The target is the HicA family toxin of a type II toxin–antitoxin system from *Campylobacter*, possibly a single domain of it. The binder is an antibody Fv made of a VH and a VL, numbered sequentially along each chain. All structures and outcomes here are computed, not measured, and whether any design truly binds is unknown.

Target: MITKDNLKQVLENLGFKNKNENYVKTINNYTLLIDYKNQSINYPKEIKIHDKTTSNFSHPENFVVFECVHRLLEKGYKAEHLELEPKWNLGRDKKRW

Starting design, VH and VL: VH: EVQLQQSGGELAKPGASVKMSCKSSGYTFTDYNMHWAKQAAGAGLEWIGYIDPEDGDTAYNAAFKGKATLAADKSSSTAYMAAAALTSEDSAVYYCARLSGDDGSYWGQGTTLTVSS VL: DVLMTQAPLTLPVSLGDQASISCRSSQAYISRDGDFPLEWYLQKPGQSPALLIYKASNRASGVPDRFSGSGSGTDFTLKISRVEAEDLGVYYCFQRMETPYTFGGGTKLEIK

In silico complex, binder last:
């Protein structure tokens, strides 16, 4: 899977361009950016993000989420139709715990 | 055991109204929302909405706003769906359901509504 | 509204075959946790729908282990490893990620 160690290679394979330690790709006028200086994942503003910790480098699963977003944008999903880290009551349709 | 027992089939004329019931047993009625779904003959399932029996709060699919009205009676553990201004397009089987995921999903046997011209 | 698109619409099989049914959503929900309120139902002829799978991959009580669910994001799959006669009917996926909750259009599993 994607890790800090292989991230640059993955980004190059996905067609991101390195500009001064920022890896950037634009898909259908949406810009994805990996900012190595600030160690952050910058998503298009149209994507709803329920938990901002999905944008840091401290959690390796964040790179997997990022790759998923890239894949969906390439398939033609609109950024406003993507939500990251939504919270649901998965066990019940009302009953309180 | 959880059971949802729906009222008998209905035959109605265009322009009329109908009210069907869904009596629950085997669980605390107010702990779960009651959902309703429509299935026209030979067609798939369509979600109508739900009611929270504790306080009467509802959510509706916009396609059924103004057509369907959901109600619940705590004292009899019974949910109701009323449909107004009936047309032939309202002919369907209507289900009530408790949709709870890991607490199980339970469906009534369905109530058949036939709106004859 | 979230549109759930099922494929195929009709799935003819021989008894004992593996069957695979797909369900694709028009909106994507991406979570590190992987738990999604997506369900699979089987409606046998003349019966009410019965729950097979909840949270995309969890079998409901009493459901044989030949049924399995998988998927996340937009693409979800129900597999039946060895189709039996009692498995015939119409399969629906159902999303409870946002209202209005929506069913897929259904997949009829039938014998060749």
């Amino acid at each position: 899977m994607i890790t800090k160690d292989n991230l640059k290679q993955v980004l190059e394979n996905l067609g991101f361009k390195n500009k001064n330690e920022n890896y950037v790709k634009t898909i259908n006028n949406y810009t994805l950016l990996i900012d190595y200086k600030n160690q952050s994942i910058n998503y298009p503003k149209e994507i709803k993000i329920h938990d901002k910790t999905t944008s840091n480098f401290s959690h390796p699963e964040n790179f997997v989420v990022f790759e998923c977003v890239h894949r969906l944008l390439e398939k033609g999903y609109k950024a406003e139709h993507l939500e990251l880290e939504p919270k649901w009551n998965l066990g019940r349709d009302k009953k309180r715990w | 055991e959880v059971q949802l027992q729906q009222s008998g089939g209905e035959l109605a004329k265009p322009g009329a109204s109908v009210k069907m019931s869904c009596k629950s047993s085997g669980y605390t009625f107010t702990d779960y929302n009651m959902h309703w779904a429509k299935q026209a003959a030979g067609a798939g399932l369509e979600w109508i909405g739900y009611i929270d029996p504790e306080d009467g709060d509802t959510a509706y699919n916009a396609a059924f706003k103004g057509k369907a009205t959901l109600a619940a009676d705590k004292s009899s553990s019974t949910a109701y769906m009323a449909a107004a201004a009936l047309t032939s397009e309202d002919s369907a089987v209507y289900y009530c359901a408790r949709l709870s995921g890991d607490d199980g999903s339970y469906w009534g046997q369905g109530t058949t509504l036939t709106v004859s011209s | 509204d979230v549109l759930m698109t099922q494929a195929p619409l009709t799935l003819p099989v021989s008894l004992g075959d593996q069957a695979s049914i797909s369900c694709r959503s028009s909106q994507a929900y991406i979570s590190r946790d992987g738990d999604f309120p997506l369900e699979w139902y089987l409606q046998k002829p003349g019966q009410s729908p019965a729950l097979l799978i909840y949270k995309a991959s969890n079998r409901a009580s009493g459901v044989p282990d030949r049924f399995s669910g998988s998927g996340s994001g937009t693409d979800f799959t129900l597999k039946i490893s060895r189709v039996e006669a009692e498995d015939l009917g119409v399969y629906y996926c159902f999303q409870r990620m946002e209202t209005p909750y929506t069913f897929g259009g259904g997949t009829k599993l039938e014998i060749k």

In the modelled starting complex, the VL covers the target's strand around Glu83 and Glu85. Its CDR-L1 pairs backbone to backbone with this strand, places Ile30 among Val65, Cys68, Leu72 and Leu84, and sets Arg32 in salt bridges with Asp51 and Glu85. The VH sits over the loop from Arg92 to Lys95, where Asp52 and Glu54 form salt bridges with Lys94, and Asp103 forms one with Arg92.

The first candidate carries VH Tyr32→Phe in CDR-H1. Tyr32 makes a hydrogen bond to target Arg92. The edit is predicted to be neutral, and the best design so far stays as it is. Phe32 keeps only light contact with Arg92 and Asp93. The aromatic ring remains while the polar group goes, which suggests that the lost hydrogen bond contributes little.

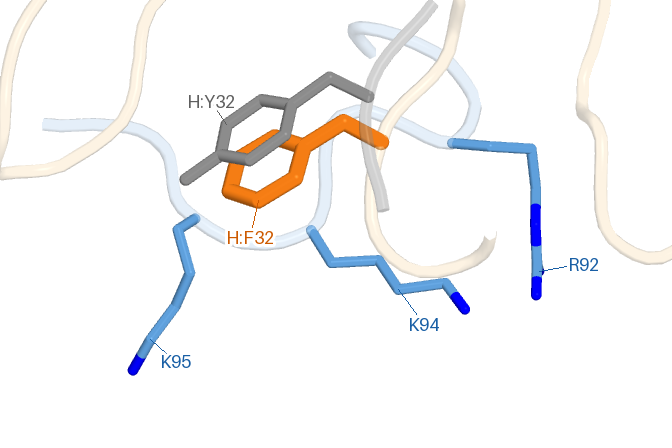
VH Tyr32→Phe near target Arg92, Lys94 and Lys95, with the old side chain in gray, the new one in orange and the target's residues in blue. Only one of the repeated predictions is pictured each time, with dashes for its possible hydrogen bonds; only those that persist from model to model count as bonds in the text.

The next candidate tests VL Ile30→Asn in CDR-L1. Ile30 fills a greasy pocket formed by target Val65, Cys68, Leu72 and Leu84, and its backbone pairs with Glu83 and Glu85. The edit is computed to be unfavorable and is not kept. The model cannot place Asn30 reliably, so there are no new contacts to read. A polar side chain probably suits this greasy pocket poorly.

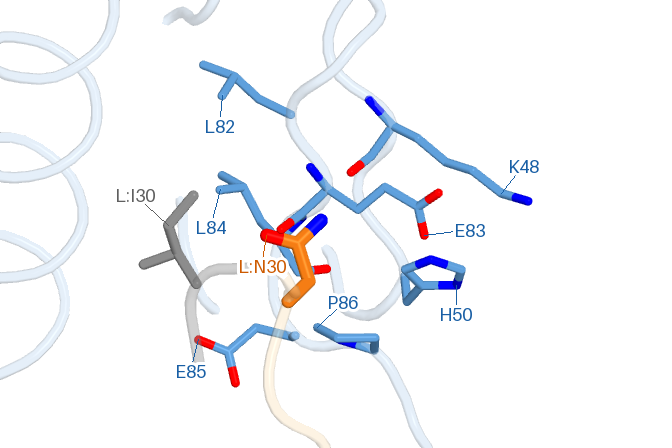
VL Ile30→Asn, laid onto the earlier design's pose, near target Leu82, Glu83, Leu84 and Glu85.

Two edits come together in VH Asp31→Phe + VL Ala28→Ser. VH Asp31 lies against target Lys95 and pairs with it through the backbone; VL Ala28 pairs in the same way with His81 and Glu83. The combination is predicted to be deleterious, and neither edit is carried forward. Neither new residue is placed with confidence. Loss of the negative charge beside Lys95 may contribute, but the two effects cannot be separated.

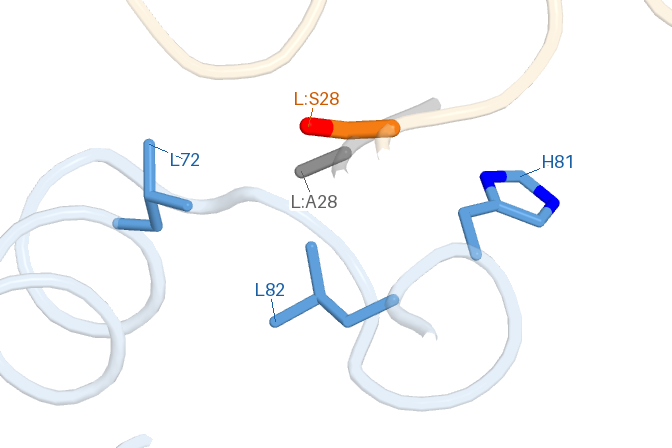
VL Ala28→Ser near target Leu72, His81 and Leu82.

The candidate VH Asp31→Glu + VL Arg32→Glu keeps the charge at the first position and reverses it at the second. VH Asp31 has the Lys95 contacts just described. VL Arg32 forms salt bridges with target Asp51 and Glu85, hydrogen bonds to Thr53 and Asn62, and also touches Thr54 and Glu61. Together the edits are computed to be unfavorable, so both are dropped. No dependable pose emerges for either glutamate. A negative side chain among Asp51, Glu61 and Glu85 would be expected to meet repulsion, though the pair leaves its share unproven.

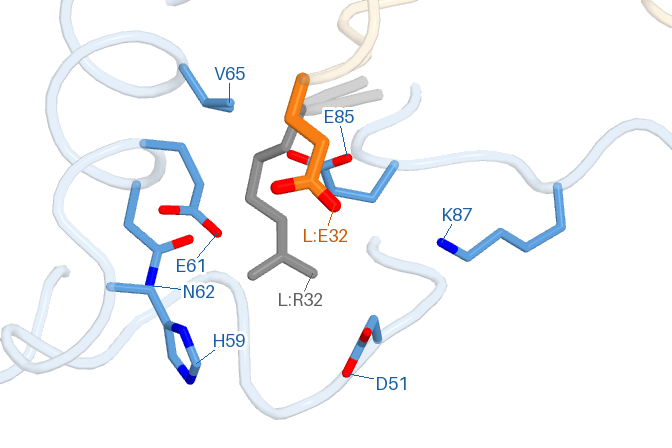
VL Arg32→Glu near target Asp51, Glu61, Asn62 and Glu85.

VH Asp103→Glu + VL Ile30→Asp follows. VH Asp103, in CDR-H3, forms a salt bridge with target Arg92, while VL Ile30 occupies the greasy pocket. This pair is predicted to be deleterious, and the best design so far is unchanged. The model leaves both new side chains uncertain. A charged group in the pocket of Ile30 is the likelier problem, since the VH edit preserves its charge, but this remains an inference.

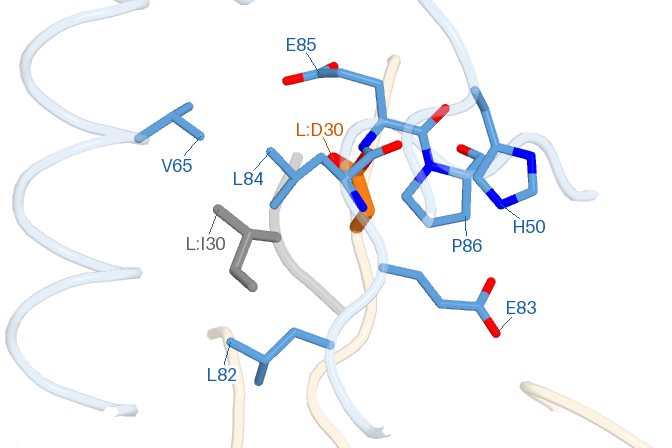
VL Ile30→Asp, laid onto the earlier design's pose, near target Val65, Glu83, Leu84 and Glu85.

In VH His35→Arg + VL Met97→Gln, one edit falls in CDR-H1 and the other in CDR-L3. VH His35 hydrogen-bonds to target Asp93; VL Met97 rests on Trp88 and also reaches it with a backbone hydrogen bond. The outcome is computed to be unfavorable, and neither edit is retained. Neither replacement settles into a trustworthy position. Glutamine is more polar than methionine and may sit less well against Trp88, although the VH edit could equally be at fault.

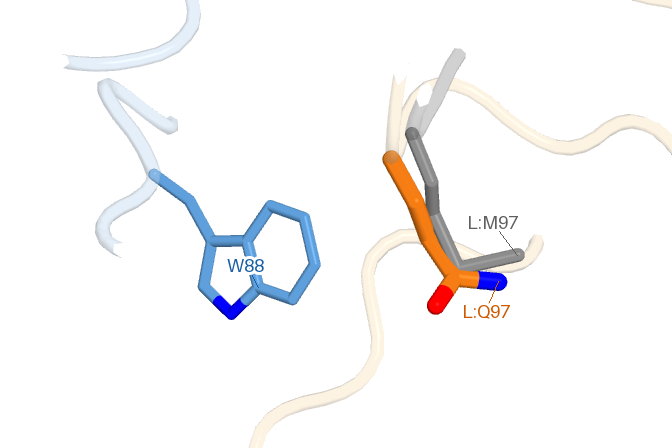
VL Met97→Gln beside target Trp88.

VL Tyr29→His is a lone edit in CDR-L1. Tyr29 lies across target Glu83, Pro86 and Trp88. The edit is predicted to be deleterious and goes no further. His29 has no reliable modelled position. Histidine is smaller than tyrosine and probably covers less of this surface.

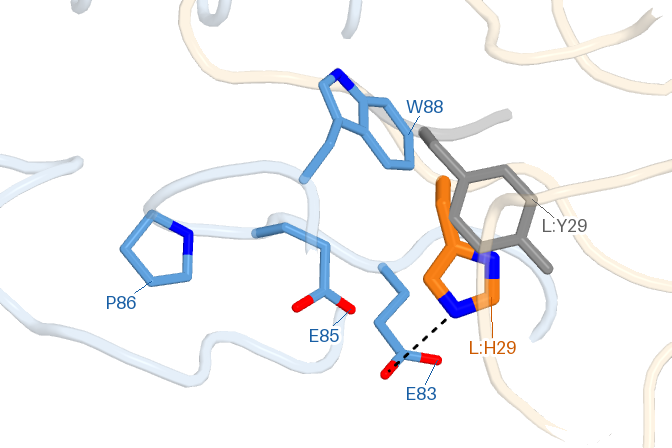
VL Tyr29→His near target Glu83, Glu85, Pro86 and Trp88.

The candidate VL Ile30→Phe + VL Met97→Tyr puts an aromatic residue at both positions. Ile30 sits in the pocket of Val65, Cys68, Leu72 and Leu84, and Met97 on Trp88. The pair is computed to be unfavorable, leaving the best design so far in place. Both new residues are poorly defined in the model. Phenylalanine is greasy but bulkier than isoleucine, so size may be the difficulty at position 30; Met97→Tyr cannot be excluded as a cause.

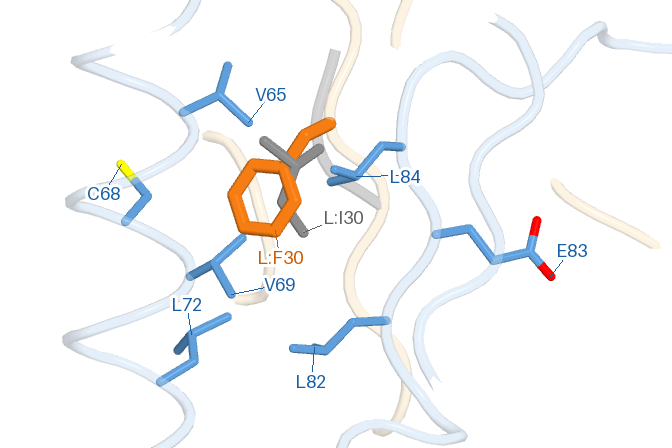
VL Ile30→Phe near target Val65, Cys68, Leu72 and Leu84.

VH Leu99→Pro + VL Gln27→His edits CDR-H3 and CDR-L1. VH Leu99 makes only slight contact with target Asp93, and VL Gln27 lies against His81. The combination is predicted to be beneficial, and both edits are carried forward. Pro99 rests more fully on Asp93, while His27 stays against His81. An aromatic ring beside His81 may help, but the two contributions are not separated.

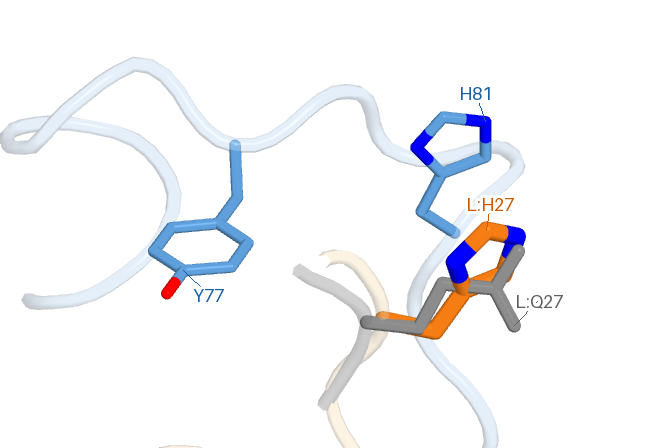
VL Gln27→His near target Tyr77 and His81.

Next comes VH Asn33→Gly + VH Asp102→Gly, which removes two side chains from the VH. In the best design so far, Asn33 touches target Arg92 and Asp93 and makes a backbone hydrogen bond to Asp93; Asp102 grazes Lys95. The result is computed to be neutral, and neither edit is adopted. The pose shifts: Gly33 pairs through its backbone with Lys94, Thr30 and His35 gain hydrogen bonds to Lys95, and Tyr32 moves against Lys94. These new contacts may offset the side chains removed.

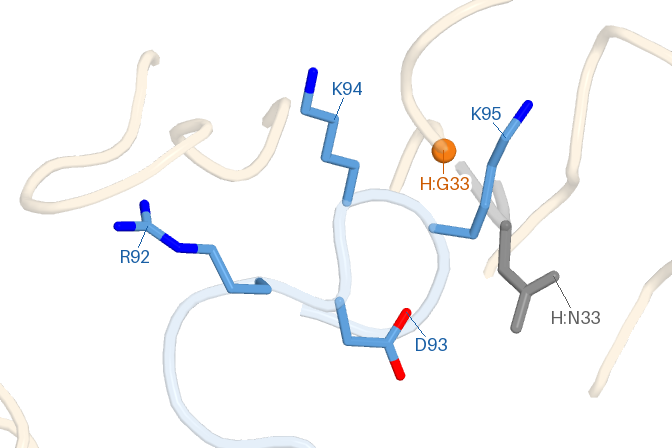
VH Asn33→Gly near target Arg92, Asp93, Lys94 and Lys95.

VL Asp33→Asn + VL Glu98→His replaces two acidic residues. Asp33, in CDR-L1, has no steady contact with the target; Glu98, in CDR-L3, sits close to target Glu83. The pair is predicted to be beneficial, and both edits join the best design so far. Neither Asn33 nor His98 makes a steady contact here. Removing the like charge facing Glu83 is a plausible reason, although the share of Asp33→Asn is unknown.

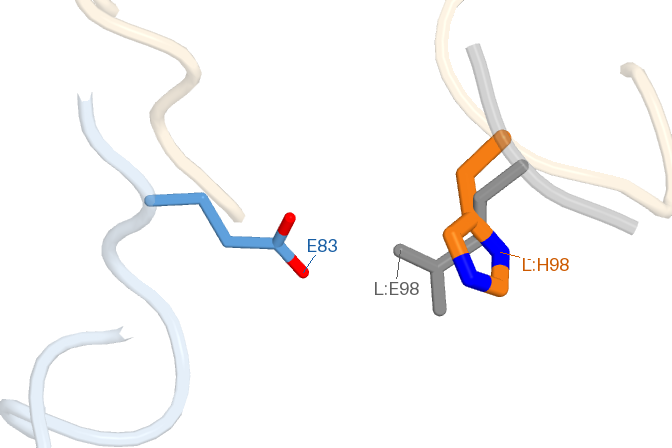
VL Glu98→His near target Glu83.

VL Phe36→Gly removes a large aromatic side chain from CDR-L1, where Phe36 lies against target Trp88. The edit is computed to be favorable and is kept. Gly36 only grazes Trp88, and Tyr29 also leaves that residue. Elsewhere, VH Thr30 and Asp52 gain contacts with Arg92, and VL Ala28 reaches Leu82, while VL Ser25 and Arg32 each lose a hydrogen bond. Glycine's small size may let the two partners settle differently, but this mixed exchange does not explain the gain clearly.

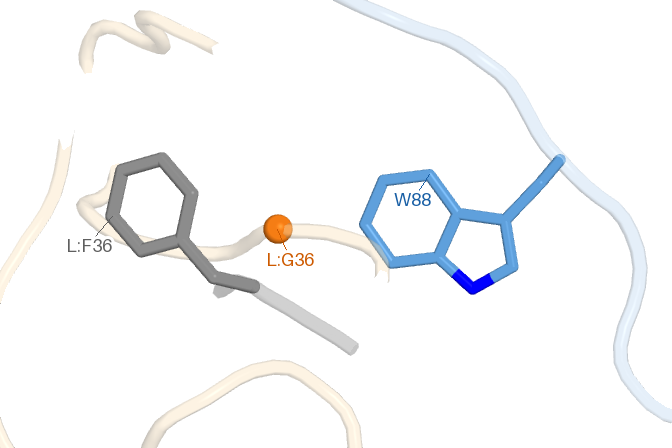
VL Phe36→Gly beside target Trp88.

The candidate VL His27→Gln + VL Asn33→Asp brings back the starting residues at both positions. His27 rests on target His81, and Asn33 has no steady contact. The combination is predicted to be strongly deleterious, and neither edit is kept. Gln27 still touches His81 and even adds a hydrogen bond to Glu83, while Asp33 stays clear of the target. VH contacts from Thr30, Asp52 and Glu54 to Arg92 disappear. The negative charge restored near an acidic strand may matter, but the contacts do not account for so large a drop.

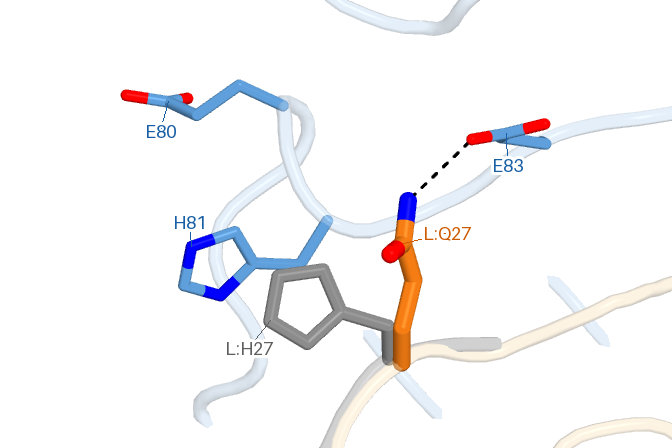
VL His27→Gln near target Glu80, His81 and Glu83.

VL Met97→Phe tests CDR-L3 on its own. Met97 lies against target Pro86 and Trp88. The edit is computed to be neutral, so methionine stays. Phe97 covers the same two residues, which fits the similar greasy character of the two side chains. The VH contacts to Arg92 from Thr30, Asp52 and Glu54 are lost again, this time without a predicted penalty.

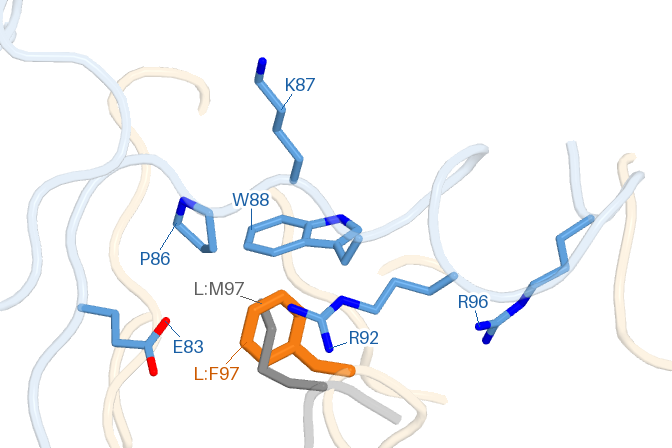
VL Met97→Phe near target Glu83, Pro86 and Trp88.

VL Ala56→Val makes a small side chain in CDR-L2 slightly larger. Ala56 has no steady contact with the target. The edit is predicted to be beneficial and is carried forward. Val56 does not touch the target either. VH Tyr32 moves against Arg92, whereas VH Glu54 loses its salt bridge there and VL Ala28 and Ile30 each give up a contact. The contacts leave the improvement unexplained.

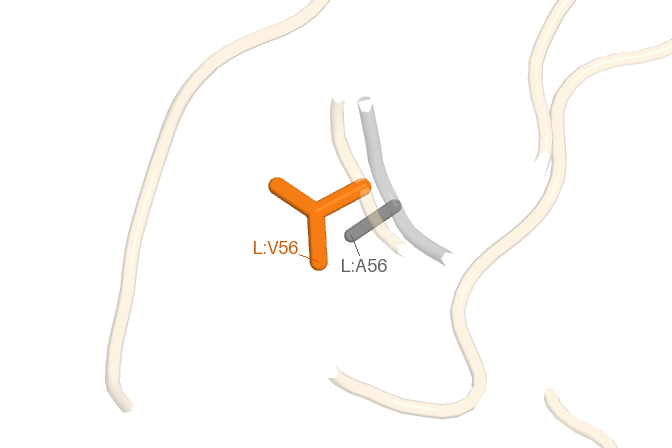
VL Ala56→Val, with no target residue close enough to be drawn.

VH Asp52→Lys reverses a charge in CDR-H2. Asp52 now has only marginal contact with target Lys94. The edit is computed to be neutral and is not adopted. Lys52 makes no steady contact. Since the aspartate is hardly engaged, its charge probably counts for little in this pose.

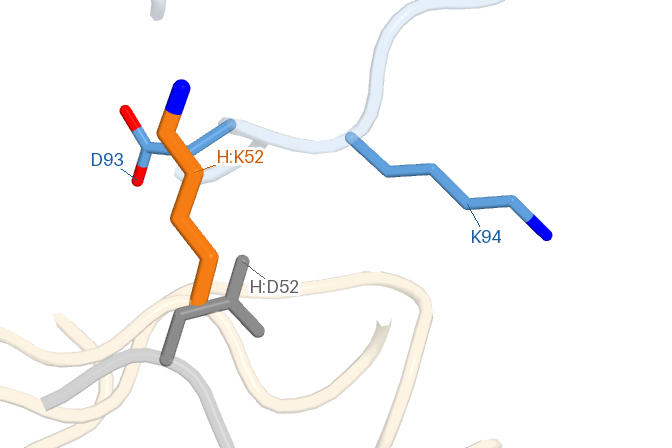
VH Asp52→Lys near target Asp93 and Lys94.

VL Tyr29→Leu + VL Tyr54→Leu replaces two aromatic residues. Tyr29 lies against target Glu83 and Pro86; Tyr54, in the framework, has no steady target contact. The pair is predicted to be strongly deleterious, and both edits are rejected. Neither leucine is placed reliably. Leucine, like histidine, is smaller than tyrosine and may cover this surface less well, though Tyr54→Leu may share the blame.

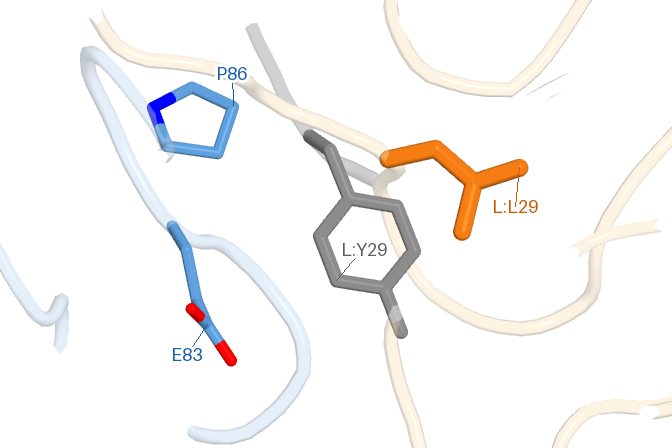
VL Tyr29→Leu, laid onto the earlier design's pose, near target Glu83 and Pro86.

The best design overall is therefore the one that carries VH Leu99→Pro with VL Gln27→His, Asp33→Asn, Phe36→Gly, Ala56→Val and Glu98→His. It is predicted to be far better than the starting design, and its modelled interface is confident.

Final design, VH and VL: VH: EVQLQQSGGELAKPGASVKMSCKSSGYTFTDYNMHWAKQAAGAGLEWIGYIDPEDGDTAYNAAFKGKATLAADKSSSTAYMAAAALTSEDSAVYYCARPSGDDGSYWGQGTTLTVSS VL: DVLMTQAPLTLPVSLGDQASISCRSSHAYISRNGDGPLEWYLQKPGQSPALLIYKVSNRASGVPDRFSGSGSGTDFTLKISRVEAEDLGVYYCFQRMHTPYTFGGGTKLEIK

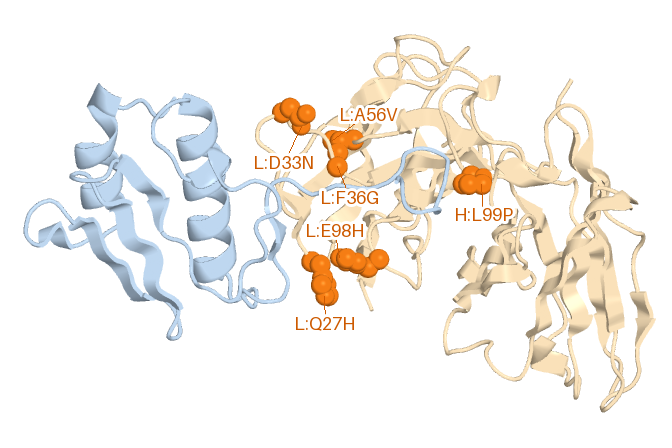
The whole final complex, with the target in pale blue, the binder in pale orange and the side chains that differ from the start as orange spheres.

The predictions favor a binder whose CDR-L1 carries the interface. Position 30 of the VL needs a greasy side chain of moderate size to sit among target Val65, Cys68 and Leu84: asparagine fails alone, and aspartate and phenylalanine fail in pairs. Position 29 favors tyrosine against Glu83 and Pro86, as histidine fails alone and leucine fails in a pair. Arg32 suits the acidic group of Asp51, Glu61 and Glu85, although its reversal to glutamate is tested only alongside another edit.

Around Glu83, the predictions favor avoiding negative charge. His98 hydrogen-bonds to Glu83 in the final model, and histidine at position 27 lies against His81, but the edits at positions 27, 33 and 98 are always tested in pairs. Position 97 accepts methionine or phenylalanine against Pro86, while glutamine and tyrosine appear only in losing pairs. Glycine at 36 and valine at 56 are each favored on their own, for reasons the contacts leave open.

The VH appears more tolerant. Tyr32 and Asn33 contact Arg92 and Asp93 in the final model, yet Tyr32→Phe and Asp52→Lys are neutral alone, and Asn33→Gly is neutral in a pair. Pro99 now rests on Gly91, but its benefit is never separated from that of VL His27. Changes at Asp31, His35 and Asp103 occur only in losing pairs, so what those positions need remains unresolved.